The target is a helix-hairpin-helix domain-containing protein from Actinomycetota, possibly one domain of a larger chain. The site is a mostly helical patch of hydrophobic side chains edged with charged ones, and the binder is a nanobody.

Target sequence: MKKPKKSNQDLDISQAELDRYESLDREWREYGISAPARRALVDAKLYKVSDLRKISQSDLEDLHGMGKSAVARLKVLMNAKKIKFLP

Starting nanobody: QVQLQESGGGLVQPGGSLRLSCAASGSISSTYDVGWYRQAPGKQRELVAAIFSNGKTIYADSVKGRFTISRDNAKNTVYLQMNSLKPEDTAVYYCTAIPRDTDPEYWGQGTQVTVSS

In silico complex, binder last:
């Protein structure tokens, strides 16, 4: 039931979709999280640092578009706010 | 590539101030995130403050309003200004470039801060 790895969104993201991500990813943009990582976070319904308690570390790392540098910055933000991943 | 050296620690009375420096021997340009961490005896190392490459800063709740992290790109240095120091701020303070904070071989010796009467 999963979407194919290659989707039309990856090749031709509409202006409406870009606007949707921008309306939801402001906190991530303020911290400078890369666009692929921000899309991954929004698609997983994670919009702010406190939402990271809703996902395990391994699941976060496995999100498509989530690079190592983005994970490293997210873990720093979590440390500062005492947020822990799901077990 | 980038090597960071902490300095500025010392002994200070409660309510006092110290300014820690994190000087790079290579470029610590605006393309690196830098974090200050601390570790007190018997405790886990914890983040104190970070400054990201886009200039955004973040602080542990325990230091908000008392500590300020800043970057001087001309001097290739990140500072931690610590005001209103308390005994619970006593720790060894470390700076590192992120993501090196997850790699134990990049942690240096740190600089000791002791807050005591």
């Amino acid at each position: 039931m999963k979407k194919p790895k290659k989707s039309n969104q990856d090749l031709d993201i509409s202006q409406a979709e870009l606007d949707r991500y921008e309306s939801l990813d402001r906190e991530w943009r303020e911290y400078g999280i890369s666009a692929p990582a921000r899309r991954a976070l929004v698609d997983a319904k994670l919009y702010k640092v406190s939402d990271l308690r809703k996902i395990s570390q391994s699941d976060l790392e496995d999100l498509h578009g989530m690079g190592k540098s983005a994970v490293a910055r997210l873990k720093v933000l979590m440390n500062a706010k005492k947020i822990k991943f799901l077990p | 590539q980038v090597q960071l050296q902490e300095s500025g620690g010392g002994l200070v009375q409660p309510g006092g101030s110290l300014r820690l420096s994190c000087a790079a021997s290579g470029s610590i340009s605006s393309t690196y995130d830098v974090g200050w961490y601390r570790q007190a005896p018997g405790k886990q190392r914890e983040l104190v403050a970070a400054i990201f490459s886009n200039g955004k800063t973040i602080y542990a709740d325990s230091v908000k309003g008392r500590f300020t992290i800043s970057r001087d790109n001309a001097k290739n240095t990140v500072y931690l200004q610590m005001n209103s120091l308390k005994p619970e701020d006593t720790a060894v303070y470390y700076c590192t470039a992120i993501p090196r904070d997850t790699d134990p071989e990049y942690w240096g010796q740190g600089t000791q801060v002791t807050v005591s009467s």

Numbering runs sequentially along each chain, not by an antibody scheme. On the target, Y31, A72, V76, L77 and A80 form the hydrophobic surface, with E30, K68, R73 and K82 around it. At the start, binder L47, F52, I58 and I98 cover that surface, while binder D33 and E46 form salt bridges with target R73 and K82.

Every structure and outcome here is computed, and no affinity has been measured. Each trial makes swaps in the parent, the best design so far, and is compared with it.

## Trial 1: positions 52 and 54

How does swapping F to M at position 52 and N to S at position 54 change affinity? It probably lowers it greatly. In the parent's CDR2, F52 packs against target Y31, R73, V76 and L77, and N54 hydrogen-bonds to the backbone of target E30. The variant has no reliable placement. Losing the broad ring or shortening the polar side chain could be responsible.

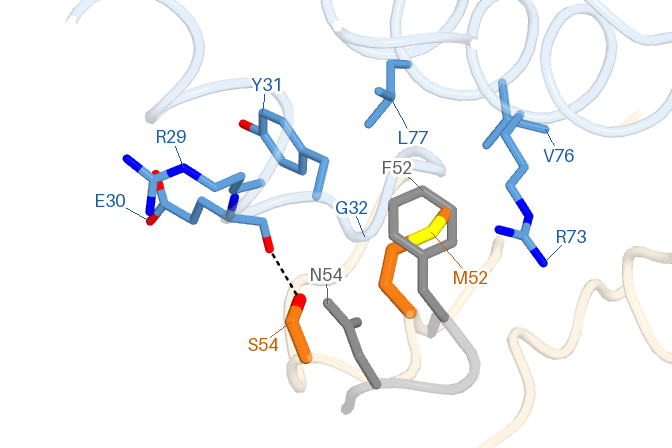
F to M at 52 and N to S at 54 near target E30, Y31, R73, V76 and L77, with old side chains gray, new ones orange and target residues blue. Throughout, dashed lines are the polar contacts of just the one model drawn; the discussion ignores those that don't recur across predictions.

## Trial 2: positions 33 and 101

What are D to S at position 33 and D to E at position 101 likely to do to binding? They likely diminish it. D33, in CDR1, forms a salt bridge with target R73, which the short, neutral serine only grazes. Position 101 in CDR3 stays marginal either way, so the lost charge pair is the likelier cause.

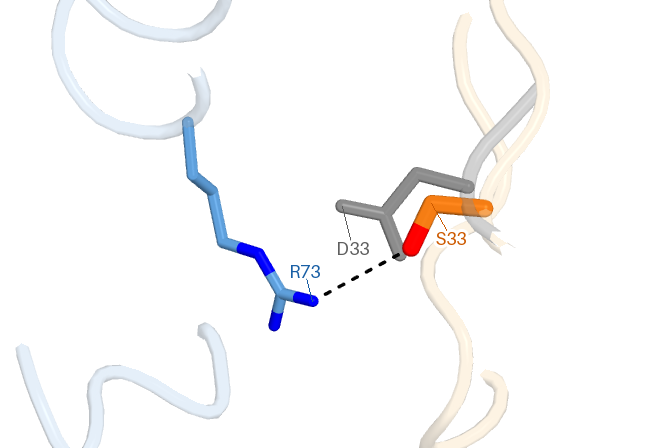
D to S at 33 beside target R73.

## Trial 3: positions 53 and 54

Is the variant with S to E at position 53 and N to Y at position 54 going to bind worse? Yes, much worse, the prediction says. The parent's S53 and N54 hydrogen-bond to target R73 and the E30 backbone, but the variant finds no dependable pose. Glutamate could in principle pair with arginine, yet either larger side chain may crowd this CDR2 turn.

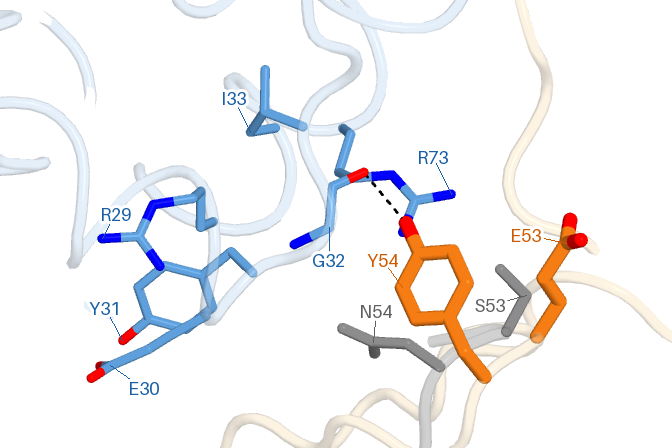
S to E at 53 and N to Y at 54 near target E30, Y31 and R73.

## Trial 4: positions 58 and 98

Do I to V at position 58 and I to F at position 98 bring a gain in affinity? Yes, predicted affinity improves. I58 in CDR2 meets target Y31, L77 and A80, whereas valine keeps only L77. I98 in CDR3 meets target A72 and V76, whereas phenylalanine keeps only V76. Both stay hydrophobic, but the narrower contacts do not explain the gain. The pair joins the parent.

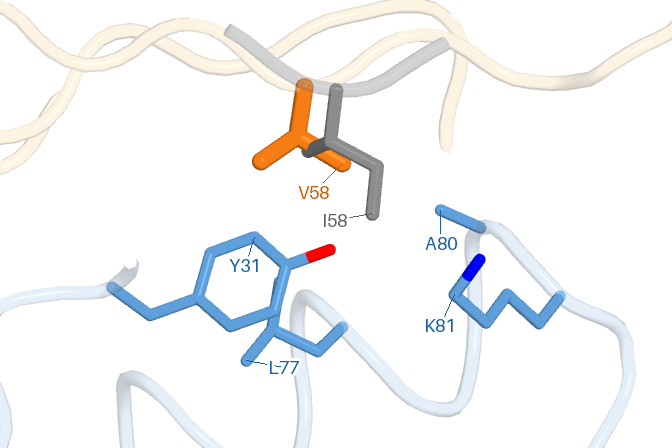
I to V at 58 near target Y31, L77 and A80.

## Trial 5: positions 52 and 101

How does swapping F to L at position 52 and D to R at position 101 change affinity? It probably lowers it. Leucine keeps target Y31 and R73 but loses V76 and L77, while position 101 has no lasting contact before or after. The ring's reach seems to matter, though the charge reversal may contribute.

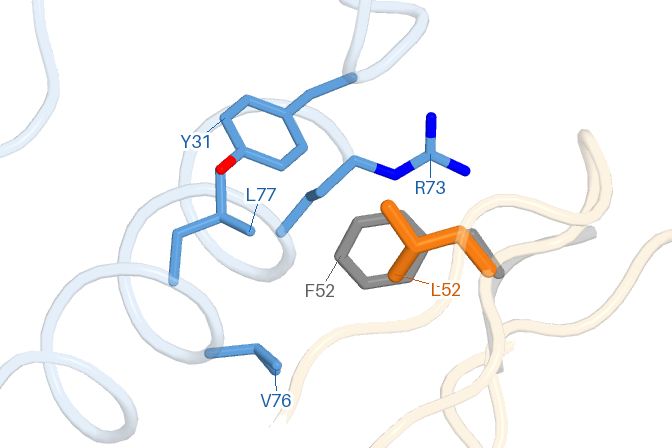
F to L at 52 among target Y31, R73, V76 and L77.

## Trial 6: positions 98 and 102

What are F to Y at position 98 and T to P at position 102 likely to do to binding? Likely next to nothing. Either ring rests on target V76, and position 102 stays off the target. Binder P99 and D101 gain contacts with target A72 and K68 without evident benefit, so the parent stays.

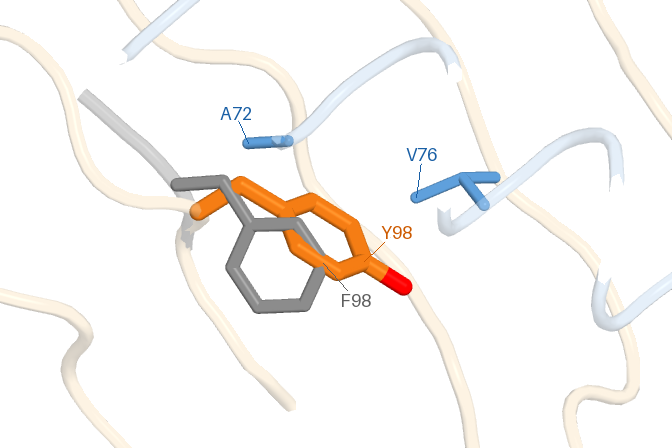
F to Y at 98 near target A72 and V76.

## Trial 7: positions 33 and 58

Is the variant with D to S at position 33 and V to Y at position 58 going to bind worse? Yes, it is predicted to be far worse. The swaps remove the charge that pairs with target R73 and put a large ring where valine meets target L77. No credible pose results. An earlier S33 variant retains one, so crowding by tyrosine may add to the damage.

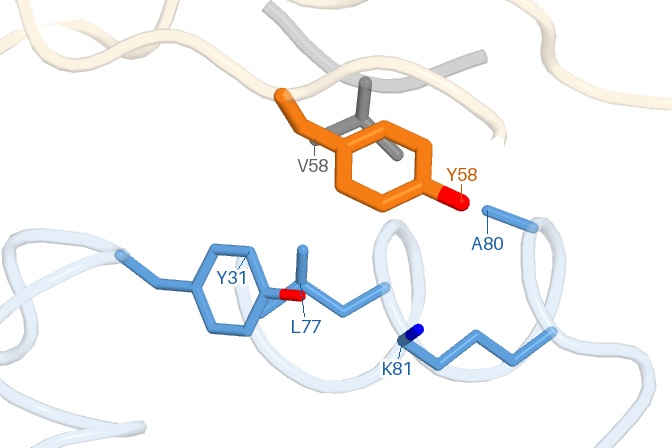
V to Y at 58 near target Y31, L77 and A80.

## Trial 8: positions 100 and 104

Do R to Q at position 100 and P to A at position 104 bring a gain in affinity? Yes, computed affinity improves. R100 brushes target S69, glutamine brushes S69 and R73, and position 104 makes no steady contact. Elsewhere in CDR3, D103 gains packing and a salt bridge with target K68, while F98 leaves target V76. Removing a positive charge near a basic surface, or freeing the backbone from proline, may let the loop settle better. Both swaps are kept.

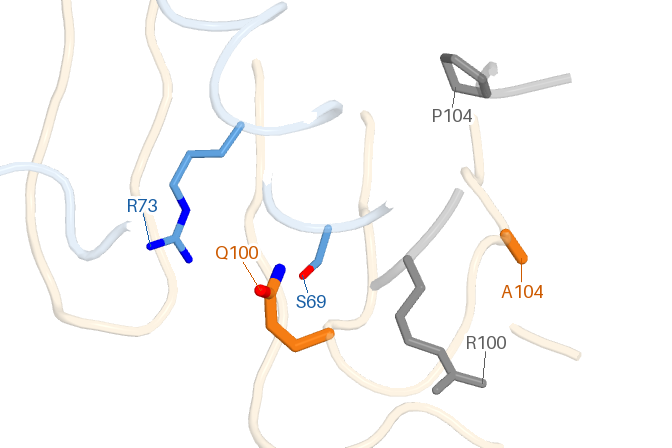
R to Q at 100 and P to A at 104 with target S69 and R73, the old binder laid onto the new pose.

## Trial 9: positions 53 and 103

How does swapping S to H at position 53 and D to P at position 103 change affinity? It probably lowers it sharply. Histidine preserves the hydrogen bond to target R73. Proline still lies against target K68 but cannot form the salt bridge, and binder F98 returns to target V76. The lost charge, a stiffer loop or histidine's bulk could each contribute.

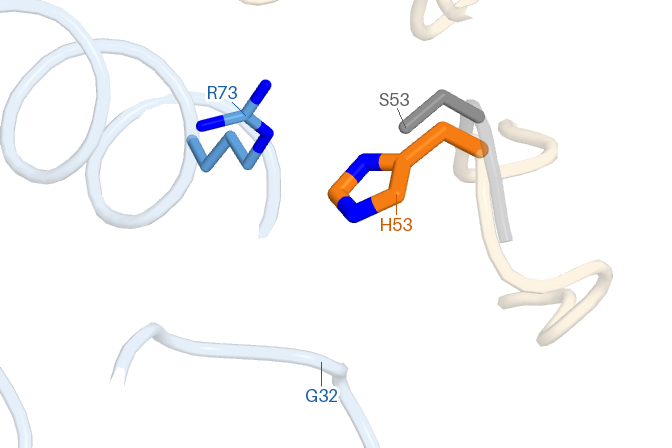
S to H at 53 near target G32 and R73.

## Trial 10: positions 56 and 59

What are K to R at position 56 and Y to F at position 59 likely to do to binding? Likely very little. In CDR2, K56 lies against target E30 and Y31, and arginine keeps Y31 along with the positive charge. Either ring at 59 only skims target A80. These conservative swaps seem tolerated, but the parent is unchanged.

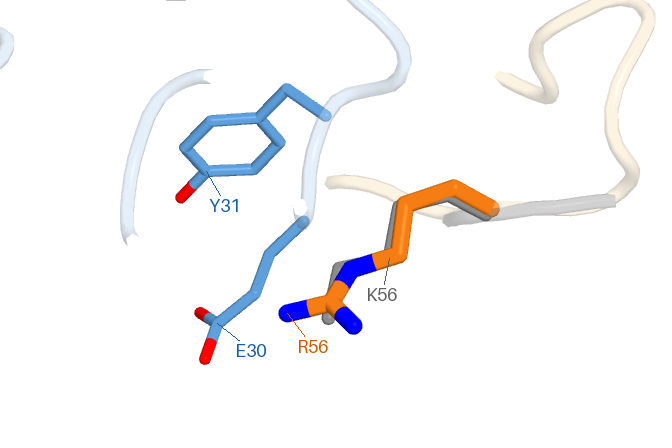
K to R at 56 near target E30 and Y31.

## Trial 11: positions 58 and 103

Is the variant with V to I at position 58 and D to W at position 103 going to bind worse? Yes, the model expects so. Isoleucine meets target Y31 and L77, as valine does in this parent. Tryptophan packs against target K68 but gives up the salt bridge. That is the clearer contact change, though restoring isoleucine may also cost something.

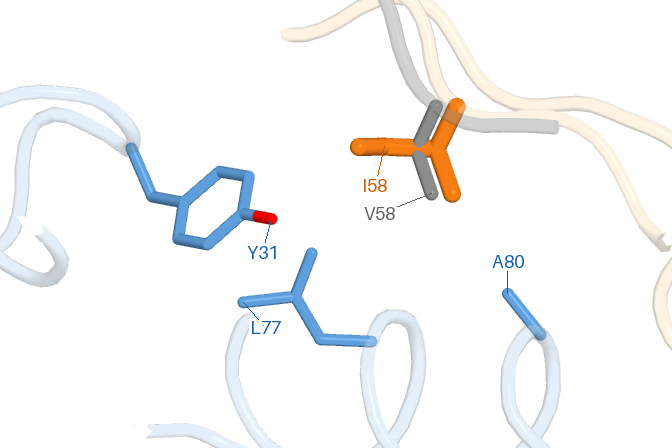
V to I at 58 near target Y31, L77 and A80.

## Trial 12: positions 52 and 103

Do F to Y at position 52 and D to E at position 103 bring a gain in affinity? No, predicted affinity falls steeply. The variant cannot be placed with confidence. Glutamate retains the charge that suits target K68, so suspicion falls on the hydroxyl added where F52 nestles among target Y31, R73, V76 and L77. Neither swap is tested alone, however.

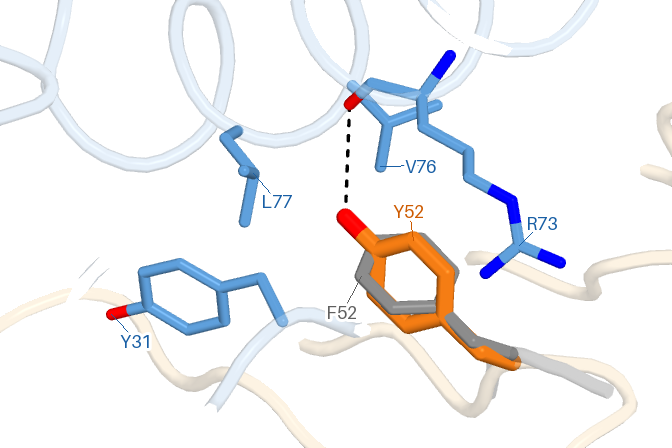
F to Y at 52 among target Y31, R73, V76 and L77.

## Trial 13: position 50

How does swapping A to L at position 50 change affinity? It probably lowers it a great deal. A50 in CDR2 makes only glancing contact with target V76, yet leucine alone leaves no trustworthy pose. There is presumably no room here for a larger side chain.

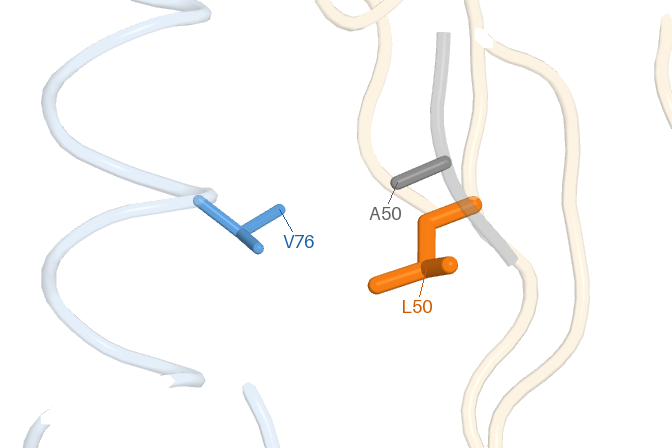
A to L at 50 beside target V76.

## Trial 14: positions 33 and 54

What are D to Q at position 33 and N to L at position 54 likely to do to binding? They likely diminish it severely. D33 pairs with target R73, while N54 now only grazes target E30, Y31 and G32. The variant has no convincing pose. The lost charge is the obvious suspect, though leucine may also disturb the turn.

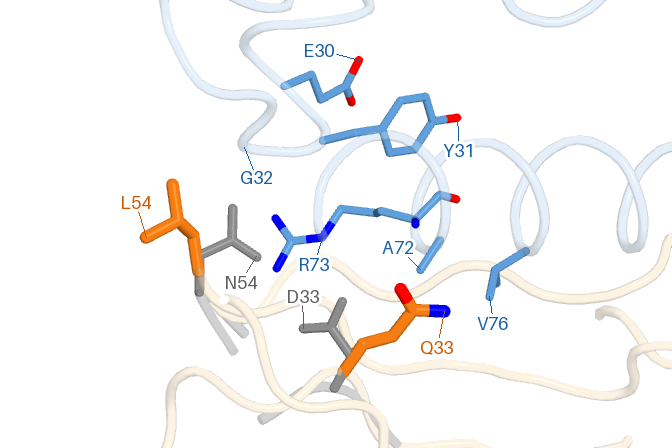
D to Q at 33 and N to L at 54 near target E30, Y31 and R73, the variant laid onto the earlier design's pose.

## Trial 15: position 58

Is the variant with V to G at position 58 going to bind worse? Yes, far worse in the prediction. Valine packs against target Y31 and L77, and without its side chain no reliable pose is found. Glycine probably leaves a hydrophobic gap and may loosen the strand.

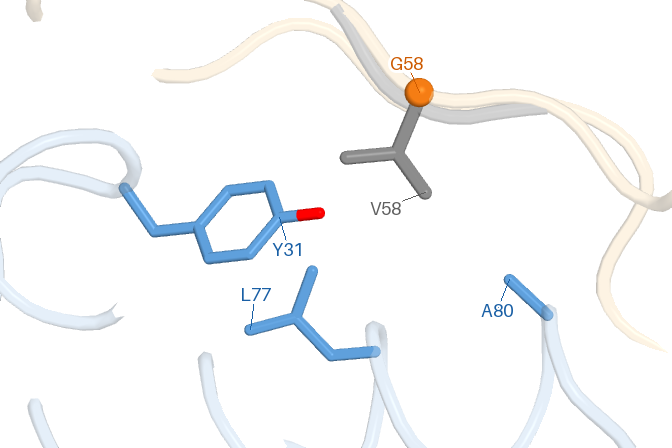
V to G at 58 near target Y31, L77 and A80, the variant laid onto the earlier design's pose.

## Trial 16: position 99

Is P to N at position 99 a gain-of-affinity swap? Yes, modelled affinity improves. Neither residue holds a steady target contact, and binder D103 even loses its salt bridge with target K68. The effect may be indirect, through the shape of CDR3: in the new model, binder Q100 hydrogen-bonds to target R73 and F98 lies on target S69 and A72. This variant becomes the parent.

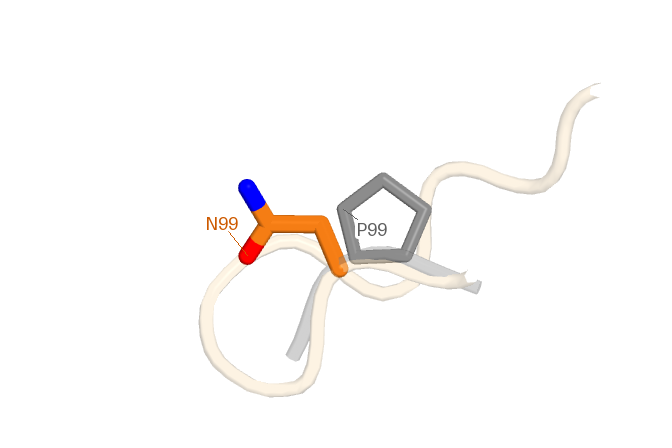
P to N at 99, with no target residue close enough to be drawn.

## Trial 17: positions 56 and 100

How does swapping K to Q at position 56 and Q to A at position 100 change affinity? It probably lowers it. Position 56 loses its charge and shifts from target Y31 to E30. Alanine at 100 cannot hydrogen-bond to target R73 and merely brushes S69. Either loss could account for the drop.

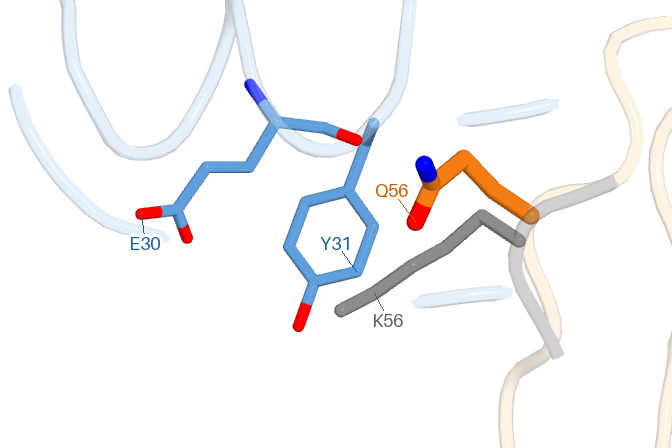
K to Q at 56 near target E30 and Y31.

## Trial 18: positions 33 and 59

What are D to Y at position 33 and Y to V at position 59 likely to do to binding? They likely diminish it greatly. Tyrosine trades the salt bridge with target R73 for packing on V76, and position 59 loses its faint contact with target A80. Binder Y32 gains target K68, S69 and A72, but binder L47 loses its backbone hydrogen bond to target N79, F52 leaves Y31, and F98 leaves S69. The interface seems to shift, and the new packing does not compensate.

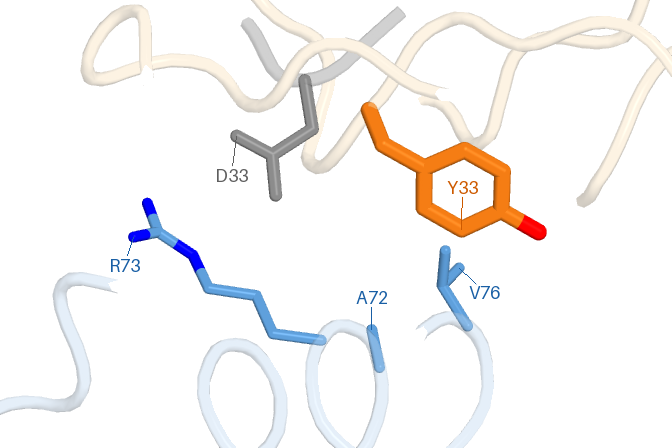
D to Y at 33 near target A72, R73 and V76.

## Trial 19: position 33

Is the variant with D to Q at position 33 going to bind worse? Yes, it is expected to be much worse. This swap alone leaves no dependable pose. Glutamine can hydrogen-bond but cannot form a salt bridge with target R73. Like serine and tyrosine, it lacks the negative charge this spot appears to need.

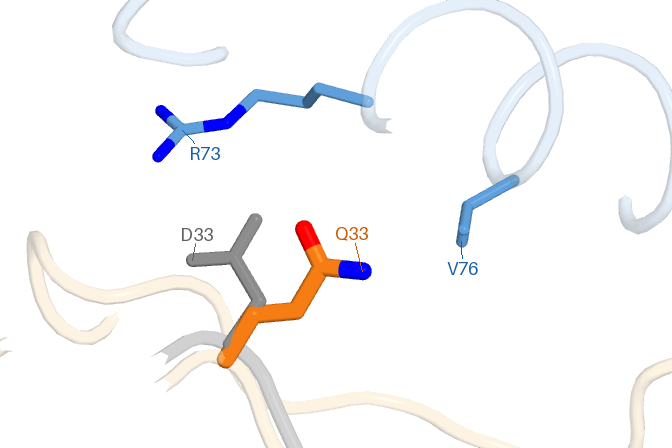
D to Q at 33 near target R73 and V76.

## The best design and what the target favors

The best design comes from trial 16, with a confident modelled interface and far better predicted binding than the start. It carries I to V at 58, I to F at 98, P to N at 99, R to Q at 100 and P to A at 104.

Final nanobody: QVQLQESGGGLVQPGGSLRLSCAASGSISSTYDVGWYRQAPGKQRELVAAIFSNGKTVYADSVKGRFTISRDNAKNTVYLQMNSLKPEDTAVYYCTAFNQDTDAEYWGQGTQVTVSS

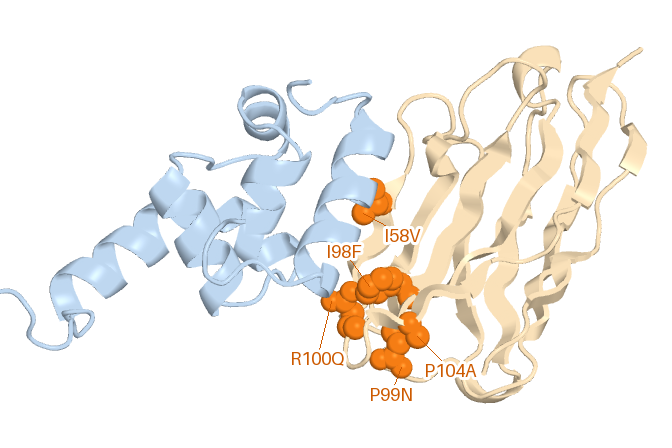
The whole final complex, with the target pale blue, the binder pale orange and side chains that differ from the start as orange spheres.

The predictions favor surrounding target R73 with acidic and polar binder residues: aspartate at 33, plus hydrogen bonds from S53 and Q100. For the hydrophobic patch, they favor phenylalanine at 52, a modest branched side chain such as valine at 58, and a small alanine at 50. Framework L47 covers target V76, N79 and A80, and E46 pairs with target K82, though neither binder position is varied.

At the edges, they favor a long, basic side chain at 56 against target Y31, an aromatic ring at 98, and aspartate at 103 near target K68, although that salt bridge is dispensable. These preferences come from paired swaps and are less certain. CDR3 seems to benefit from losing proline at 99, and perhaps at 104.

The clearest things to avoid are a neutral residue at 33, added bulk at 50 and glycine at 58. Replacing F52, S53 or N54 also accompanies weaker predicted binding every time, though always alongside another swap.